The target is a DUF1330 domain-containing protein from Rhodobacterales: MTALIVARFDVKNAEKMNAYATAAGPTVLAHGGEFVAMGEKVGALVGEEEKQSVAMVRFPDVASAKTWFASPEYTACKSLREEAAEMQFTLYETD
The binder is a nanobody, numbered sequentially along the chain, and it starts from this sequence: QVQLVESGGRLVQTGGSLRLSCAASGDISFLLLYGWFRQAPGKEREFVAAIQWFGPRTYYADSVAGRFTISRDNAKNTVALQMNSLKPEDTAIYYCAADTTPDVSSPYRYWGQGTQVTVSS

Modelled complex:
Amino acid sequence: MTALIVARFDVKNAEKMNAYATAAGPTVLAHGGEFVAMGEKVGALVGEEEKQSVAMVRFPDVASAKTWFASPEYTACKSLREEAAEMQFTLYETD
Amino acid sequence: QVQLVESGGRLVQTGGSLRLSCAASGDISFLLLYGWFRQAPGKEREFVAAIQWFGPRTYYADSVAGRFTISRDNAKNTVALQMNSLKPEDTAIYYCAADTTPDVSSPYRYWGQGTQVTVSS
């Protein structure tokens, strides 16, 4: 079973968002994660979506995704993440 | 919002080496793939090399494999192309490009203005 994190976000500060991506990106790779895509909202097709941007990251399993999120190296990015953007992460199990 | 600026293009002799650099600035946190393309006079733009920004994969056109090396510096937001054993047919304008997916075959959304490389016989 694999895991997918869907992050939906609005950037508040572009320079801090660049810094967050630089710091956090390697932590994803270190836990076996893989970046799937980044996107900007064109519009909602059914329902409403308030966030303008999306990132998708795949992990080998749910446990590795949770371990990454709780890891010291990712946790160190939390303050920068909060200054960079308003983010919602949702973790899905996929098979 | 995304700016890609190439540098390092110049005149070199056949058999020589040259290093190109691409500096990315602006809203670049969503870029997952960087590549180099080239266009010789009167020809179509062609793929040269690509690198995943957060991943291990690099890709090369057959015509440059073994001679060119793409690399990145995530901290400086730069991508480089080391070009060795240069040939007259490598003469072109070299463009840096980037995209929001890690798939080398997808369209590249962002482009620089290019840097001229000329290989003399």
Every structure here is computed, and every effect comes from comparing how a structure prediction model scores the interfaces, so nothing has been measured.

What happens when the first CDR loop takes on Gly26Ser/Asp27Ile while the third takes on Thr100Leu? The design scores below the starting nanobody, which remains the incumbent. At the start, the backbones of Gly26, Ile28 and Ser29 all hydrogen-bond to the target's Asn18, and in the new design all three bonds are gone. Leu100 keeps its backbone pairing with the target's Met38 and still rests against it, but gives up the hydrogen bond that the threonine side chain made to Met38's backbone. The loss around Asn18 probably matters, though the three replacements can't be separated.

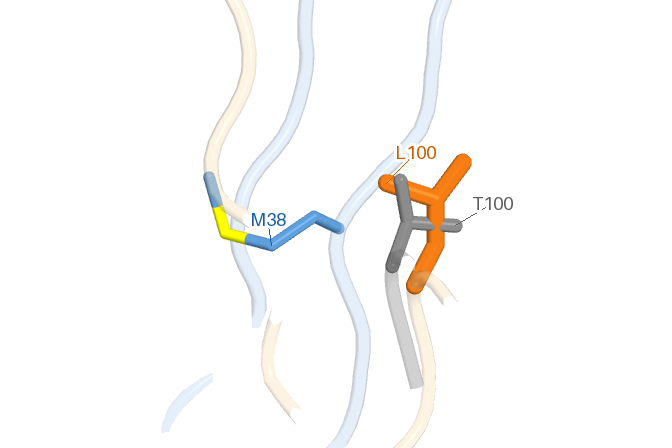
Thr100Leu beside the target's Met38, with the old side chain in gray, the new one in orange and the target in blue. Each close-up shows one of several predicted models, with close polar atoms joined by dashes; the description keeps to bonds found in a majority of the models.

Could residues at the edge of the contact area be exchanged, with Gly26Thr in the first CDR and Gly55Ile/Arg57Asn in the second? This design scores far below the incumbent, which stays. In the incumbent, Gly26 bonds to Asn18 through its backbone, Gly55 only grazes the target's Leu29, and Arg57 only grazes the target's Glu34. For the new design the model finds no placement it trusts, so there are no contacts to explain the drop, and no single replacement can be blamed.

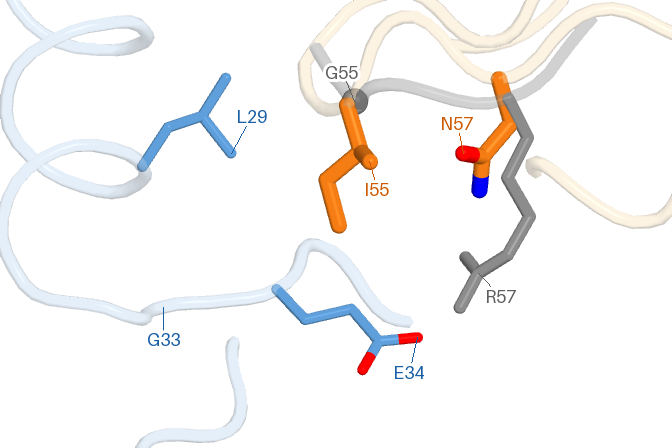
Gly55Ile and Arg57Asn laid onto the earlier design's pose, near the target's Leu29, Gly33 and Glu34.

Does the third CDR need its proline, or will another nonpolar residue do, as in Pro102Leu? This replacement alone puts the design far below the incumbent, so Pro102 stays. The proline sits firmly against the target's Val36. The leucine makes only light contact with Val36 and its neighbors Glu34 and Phe35. Both side chains are nonpolar, so the likelier culprit is the change in size and shape.

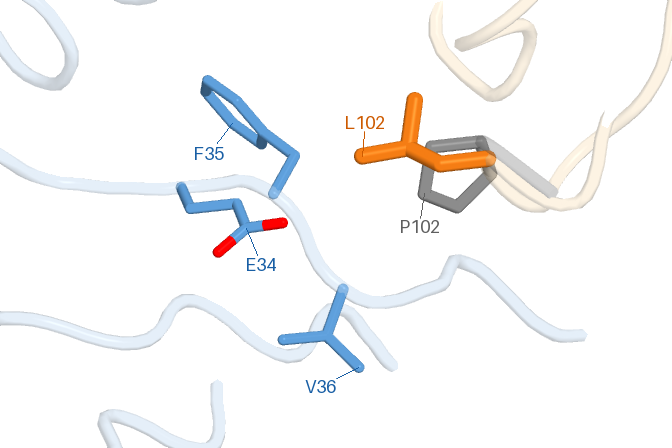
Pro102Leu next to the target's Glu34, Phe35 and Val36.

How does the interface take three more polar side chains at once: Phe30Tyr in the first CDR, Arg57Ser in the second and Pro102Thr in the third? The combination is expected to hurt binding, and the incumbent is unchanged. Tyr30 still packs against the target's Met38, as Phe30 does. Ser57 loses the light touch on Glu34, Thr102 has only a loose hold on Phe35 and Val36, and Ile28's backbone bond to Asn18 disappears. A polar threonine is probably a poorer partner for Val36 than proline, but the design doesn't isolate that effect.

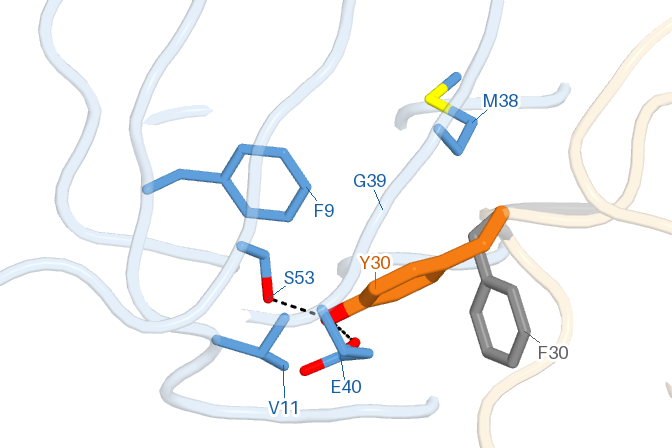
Phe30Tyr among the target's Phe9, Val11, Met38, Gly39, Glu40 and Ser53.

What if the first CDR gets Ser29Leu/Leu32Met and the third gets Thr100Met? The design falls far below the incumbent, which is kept. All three positions are busy in the incumbent: Ser29 lies against the target's Met17 and bonds to Asn18 through its backbone, Leu32 nestles against Phe35, Ala37 and Met38, and Thr100 holds Met38. With the replacements, the model can't settle on a reliable pose. That leaves the cause open.

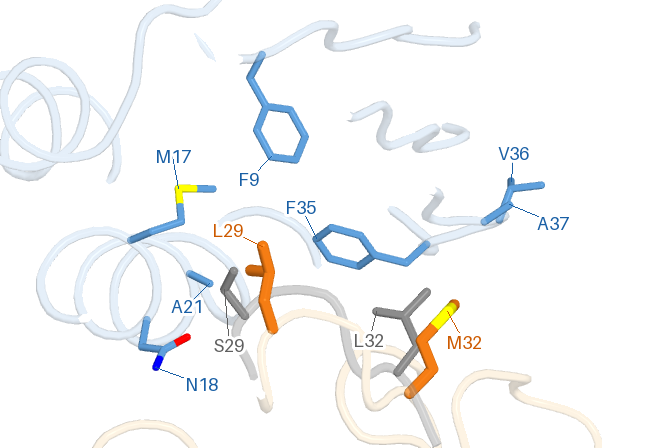
Ser29Leu and Leu32Met near the target's Met17, Asn18, Ala21, Phe35 and Ala37, with Phe9 and Val36 also drawn.

Can smaller side chains do the same work, with Ile28Ser/Phe30Leu in the first CDR and Thr100Ser in the third? The design scores below the incumbent, and none of the three is carried forward. Ser100 reproduces every contact of Thr100, and Leu30 even adds the target's Glu40 to Met38. The visible loss is at position 28, where isoleucine both packs on Asn18 and bonds to it through its backbone, while serine just brushes it. Serine's small size may be part of the reason.

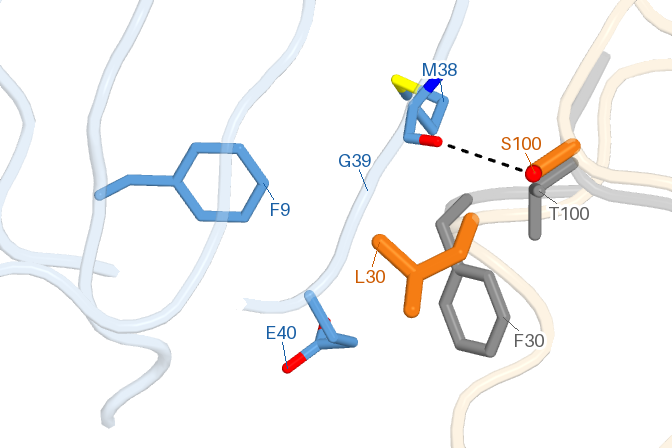
Phe30Leu and Thr100Ser around the target's Phe9, Met38, Gly39 and Glu40.

How much rests on the aromatic ring in the second CDR, if Phe54Gly removes it? This single replacement sends the design far below the incumbent, which keeps its phenylalanine. Phe54 packs against four target residues: Ala21, Gly25, Pro26 and Phe35. Glycine has no side chain to offer any of them, and the model no longer predicts a dependable complex. The missing nonpolar bulk is the natural suspect.

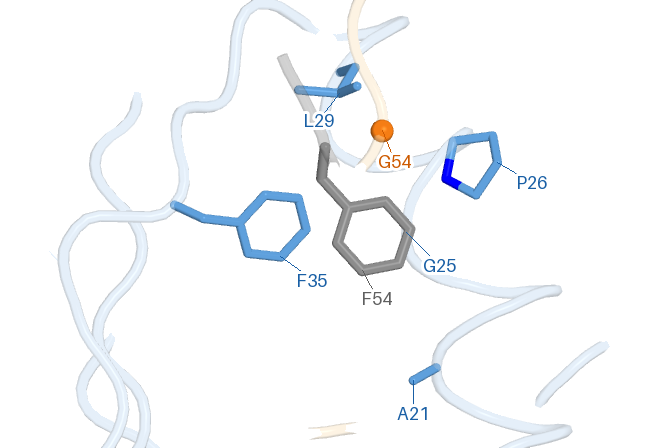
Phe54Gly facing the target's Ala21, Gly25, Pro26, Leu29 and Phe35.

Would a long, charged side chain suit the spot beside Asn18, as in Ile28Lys? On its own, this replacement is expected to hurt, and Ile28 stays in the incumbent. Lys28 still packs against the target's Asn18, and neighboring Ser29 now packs there too. What goes missing is the backbone hydrogen bond from position 28 to Asn18. The loss of that bond is a plausible reason for the lower score, since the packing survives.

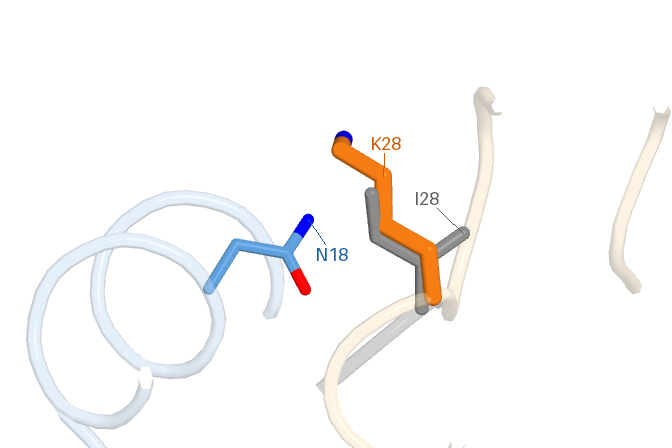
Ile28Lys beside the target's Asn18.

Is there room for a larger side chain at the start of the first CDR, as in Gly26Gln? The design lands far below the incumbent, which retains Gly26. The glycine's contribution is a backbone hydrogen bond to the target's Asn18, a bond that doesn't call for a side chain. With glutamine, the predicted complex is too uncertain for its contacts to be read. Added bulk may be the problem, but the contacts can't confirm it.

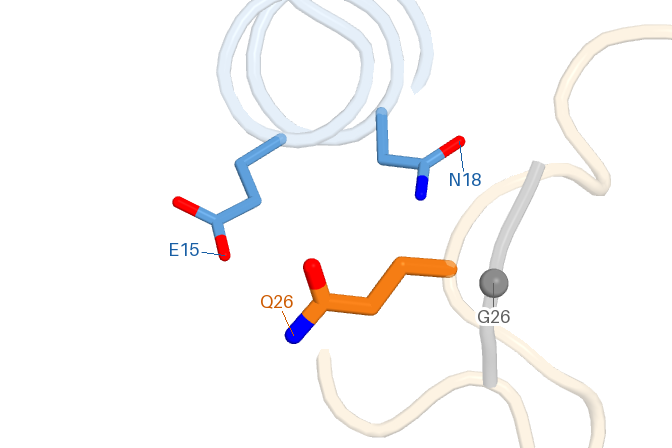
Gly26Gln with the target's Glu15 and Asn18.

What does a flexible, unbranched nonpolar side chain do where the first CDR meets Met38, as in Phe30Met? It scores above the incumbent, so Met30 is carried forward. Phe30 packs only against the target's Met38. Met30 keeps that contact and extends it to Gly39 and Glu40. The wider contact probably accounts for the gain, and because this is a single replacement, the gain belongs to position 30.

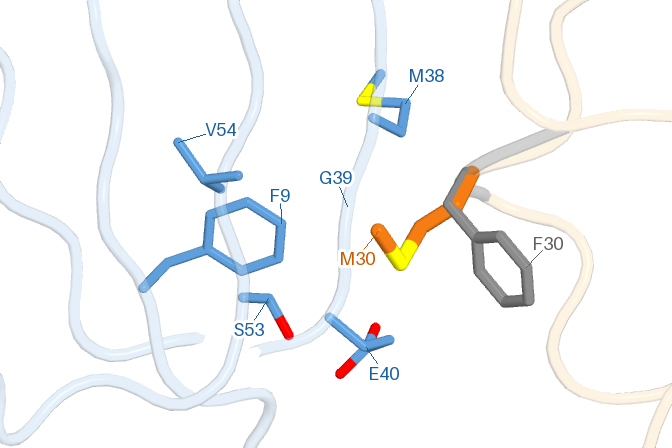
Phe30Met among the target's Phe9, Met38, Gly39, Glu40, Ser53 and Val54.

With Met30 in place, how does the interface respond to Ile28Tyr in the first CDR together with Thr100Leu in the third? The pair is expected to help, and both replacements join the incumbent. Tyr28 keeps the backbone bond to Asn18 and adds packing against it. Leu100 holds Met38 just as Thr100 does in this incumbent, by backbone pairing and packing. Met30, itself unaltered, now also reaches the target's Phe9 and Ser53. Tyrosine's large aromatic side chain may help at Asn18, but the credit can't be divided between the two.

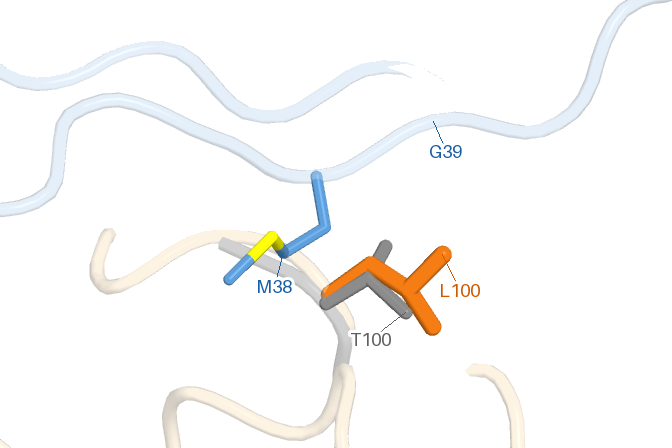
Thr100Leu alongside the target's Met38 and Gly39.

Do two changes of similar size go unnoticed, with Tyr28Leu in the first CDR and Phe54Tyr in the second? The design scores below the incumbent, and Tyr28 and Phe54 remain. Leu28 makes the same kinds of contact with Asn18 as Tyr28. Tyr54 still packs on Gly25, Pro26 and Phe35, and its side chain gains a hydrogen bond to the backbone of the target's Ala21. The only listed loss is Ser29's packing against Asn18, so the contacts don't really explain the result.

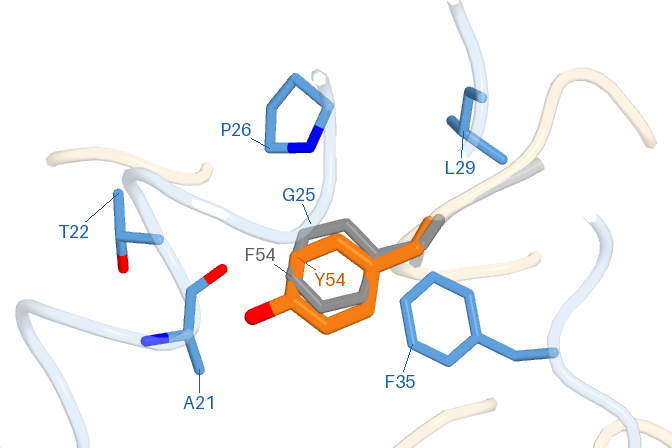
Phe54Tyr near the target's Ala21, Thr22, Gly25, Pro26, Leu29 and Phe35.

What comes of changing three residues that have no steady contact with the target, through Trp53Arg in the second CDR and Val104Ile/Tyr108Phe in the third? The design scores above the incumbent, and all three replacements are carried forward. Arg53 now forms a hydrogen bond to the target's Thr22, where Trp53 had no lasting partner. Ile104 and Phe108 stay as detached from the target as the residues they replace. The new polar contact is the likeliest source of the improvement, though the other two may contribute in ways the contacts don't show.

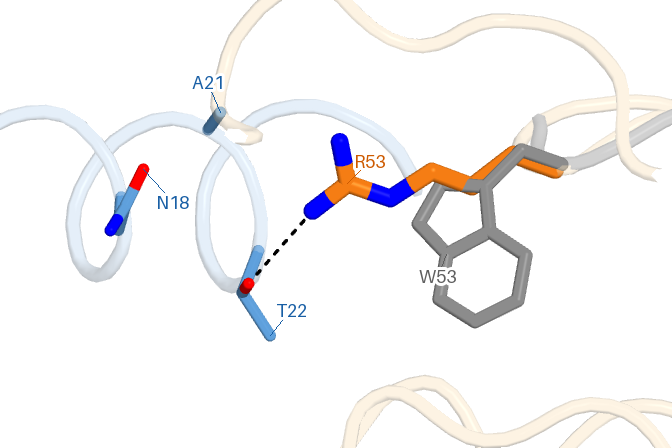
Trp53Arg with the target's Asn18, Ala21 and Thr22.

Can a polar side chain stand in for the leucine at the end of the first CDR, as in Leu32Gln? This replacement scores below the incumbent, which keeps Leu32. The leucine packs against the target's Phe35, Ala37 and Met38. Glutamine still meets Phe35 and Met38 but loses Ala37. A polar amide is probably a poor match for this largely nonpolar patch.

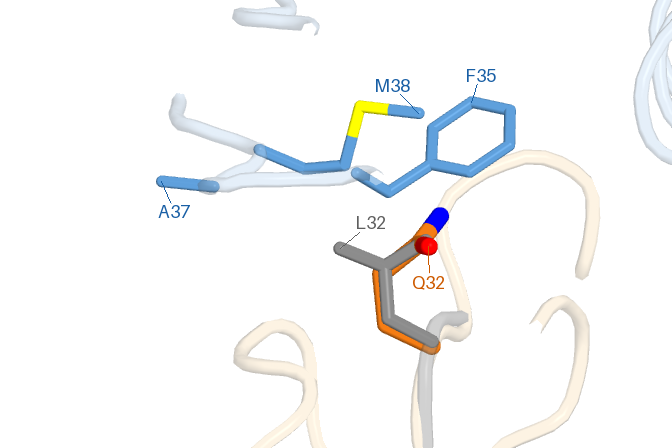
Leu32Gln against the target's Phe35, Ala37 and Met38.

What if each CDR changes at once, with Tyr28Thr in the first, Gly55Val in the second and Leu100Trp in the third? The design falls far below the incumbent, and none of the three is kept. There are gains: Val55 packs on the target's Leu29, and Trp100 adds Gly39 and Glu40 to its hold on Met38. But Thr28 keeps only its backbone bond to Asn18, Ser29 no longer packs there, and Met30 loses Phe9 and Ser53. The losses around the first CDR probably outweigh the gains, though which replacement causes them is unclear.

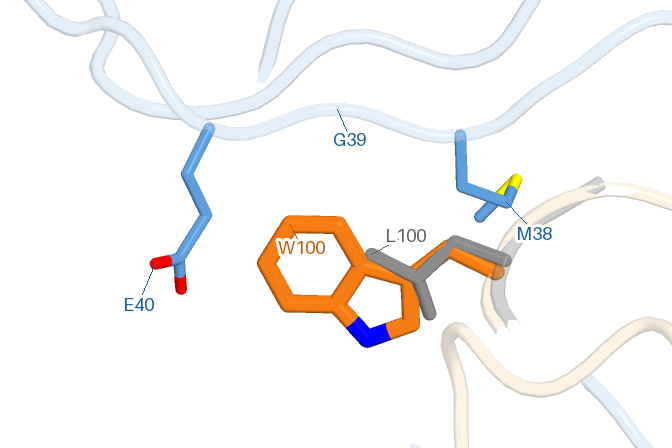
Leu100Trp over the target's Met38, Gly39 and Glu40.

How do milder exchanges in the second CDR fare, with Phe54His keeping an aromatic ring and Arg57Lys keeping a positive charge? Together they are expected to hurt, so the incumbent holds on to Phe54 and Arg57. His54 still packs on the target's Gly25 and Phe35 but loses Pro26. Lys57 no longer has even the light contact that Arg57 makes with Glu34. Histidine's smaller, more polar ring may suit this nonpolar site less well, though the two effects are mixed.

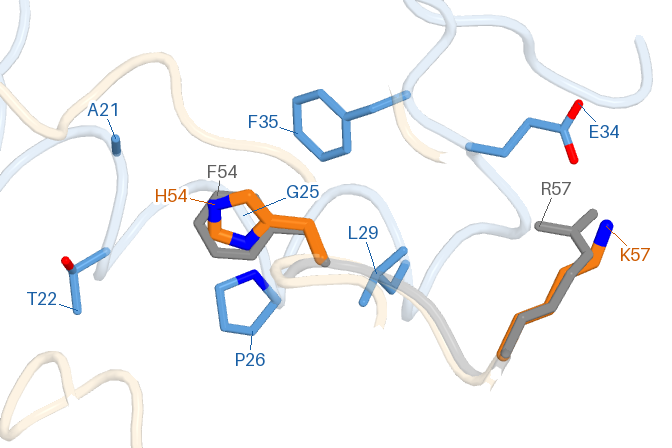
Phe54His and Arg57Lys near the target's Ala21, Thr22, Gly25, Pro26, Leu29, Glu34 and Phe35.

What does Gly26Thr do when it is the only change? The design scores below the incumbent, and Gly26 stays. Thr26 keeps the backbone hydrogen bond to the target's Asn18, so the listed contacts don't account for the drop. The extra size of the side chain is one possible reason.

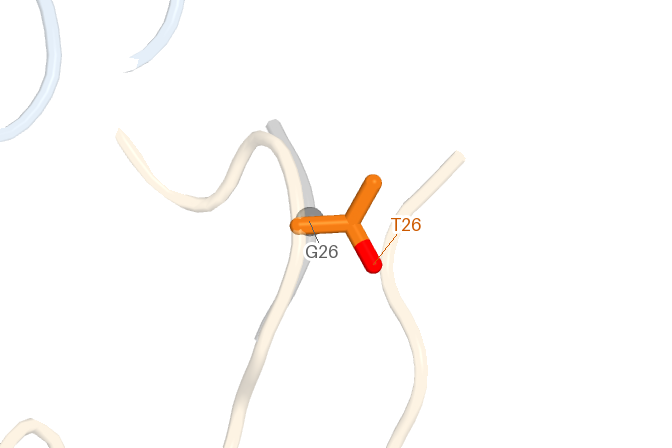
Gly26Thr, with no target residue close enough to be drawn.

Can the first CDR carry more nonpolar surface at position 29 if Ser29Val is paired with Leu32Met? The design scores far below the incumbent, which keeps Ser29 and Leu32. There, Ser29 packs on the target's Met17 and Asn18 and bonds to Asn18 through its backbone, while Leu32 covers Phe35, Ala37 and Met38. The model has little confidence in any arrangement of the altered pair, so neither residue can be singled out.

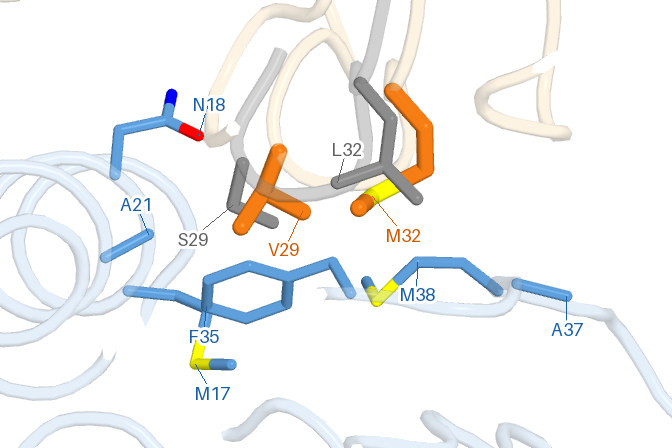
Ser29Val and Leu32Met near the target's Met17, Asn18, Ala21, Phe35, Ala37 and Met38.

What if three contact residues change together, through Tyr28Asn in the first CDR and Arg53Thr/Phe54His in the second? The design scores far below the incumbent, and the replacements are dropped. They touch the contacts with Asn18, the hydrogen bond to Thr22 and the packing on Gly25, Pro26 and Phe35. No convincing pose emerges, so it is impossible to say which of these is missed most.

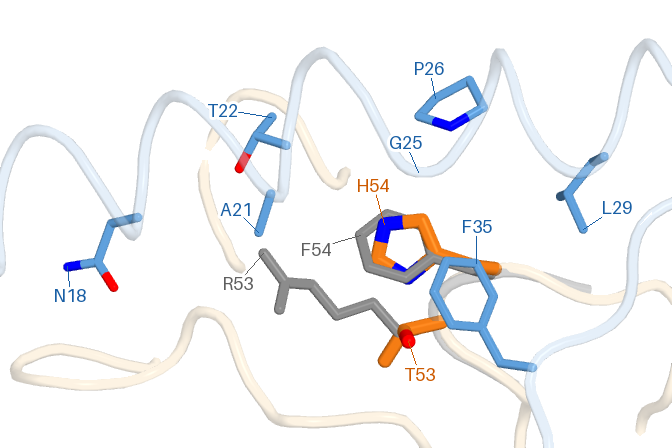
Arg53Thr and Phe54His laid onto the earlier design's pose, near the target's Asn18, Ala21, Thr22, Gly25, Pro26, Leu29 and Phe35.

The incumbent at this point is the best design overall, and it scores far above the starting nanobody. It carries Ile28Tyr/Phe30Met/Trp53Arg/Thr100Leu/Val104Ile/Tyr108Phe: QVQLVESGGRLVQTGGSLRLSCAASGDYSMLLLYGWFRQAPGKEREFVAAIQRFGPRTYYADSVAGRFTISRDNAKNTVALQMNSLKPEDTAIYYCAADLTPDISSPFRYWGQGTQVTVSS

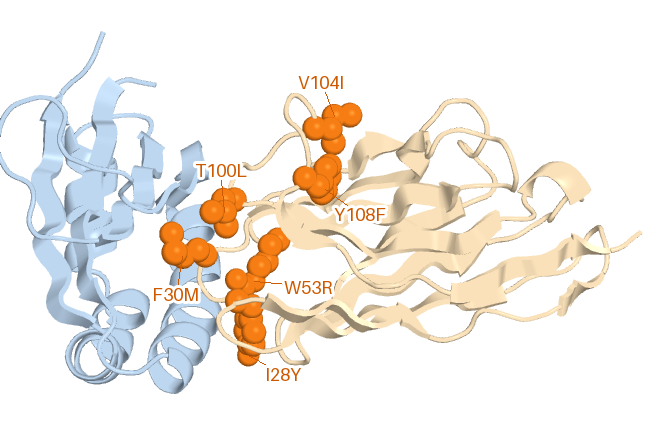
The whole complex, with the target in pale blue, the binder in pale orange and the side chains that differ from the start as orange spheres.

So what does this target want from a binder? The predictions favor a first CDR that holds Asn18 through its backbone at positions 26, 28 and 29. Glycine is preferred at 26: glutamine and threonine each lower the score when tried alone. At 28, tyrosine belongs to the best design, but it arrives together with Leu100, so its own share is unknown; lysine alone does worse than isoleucine. Serine at 29 is the safe choice, though leucine and valine are tried there only alongside other changes.

The nonpolar surface around Phe35, Ala37 and Met38 calls for nonpolar side chains. Methionine at 30 has the clearest support, since it improves on phenylalanine by itself. Leucine at 32 is favored over polar glutamine, while methionine there appears only in combinations that fail.

In the second CDR, position 54 wants a large aromatic side chain. Removing it is very costly, and phenylalanine is the best supported choice, as tyrosine and histidine appear only in lower-scoring combinations. Arginine at 53 looks useful for reaching Thr22, with its credit shared among three replacements. Keeping Gly55 and Arg57 is prudent, but neither is tested alone.

In the third CDR, proline at 102 suits Val36, and leucine there is strongly disfavored. Leucine at 100 is less certain, because it appears in one design that scores lower and one that scores higher. Ile104 and Phe108 make no steady contact, so they offer no clear lesson.

The things to avoid are bulk at 26, a polar side chain at 32, the loss of the ring at 54 and leucine in place of Pro102. Added contacts alone are no guarantee either: tryptophan at 100 and valine at 55 both gain some, in a design that still scores far lower.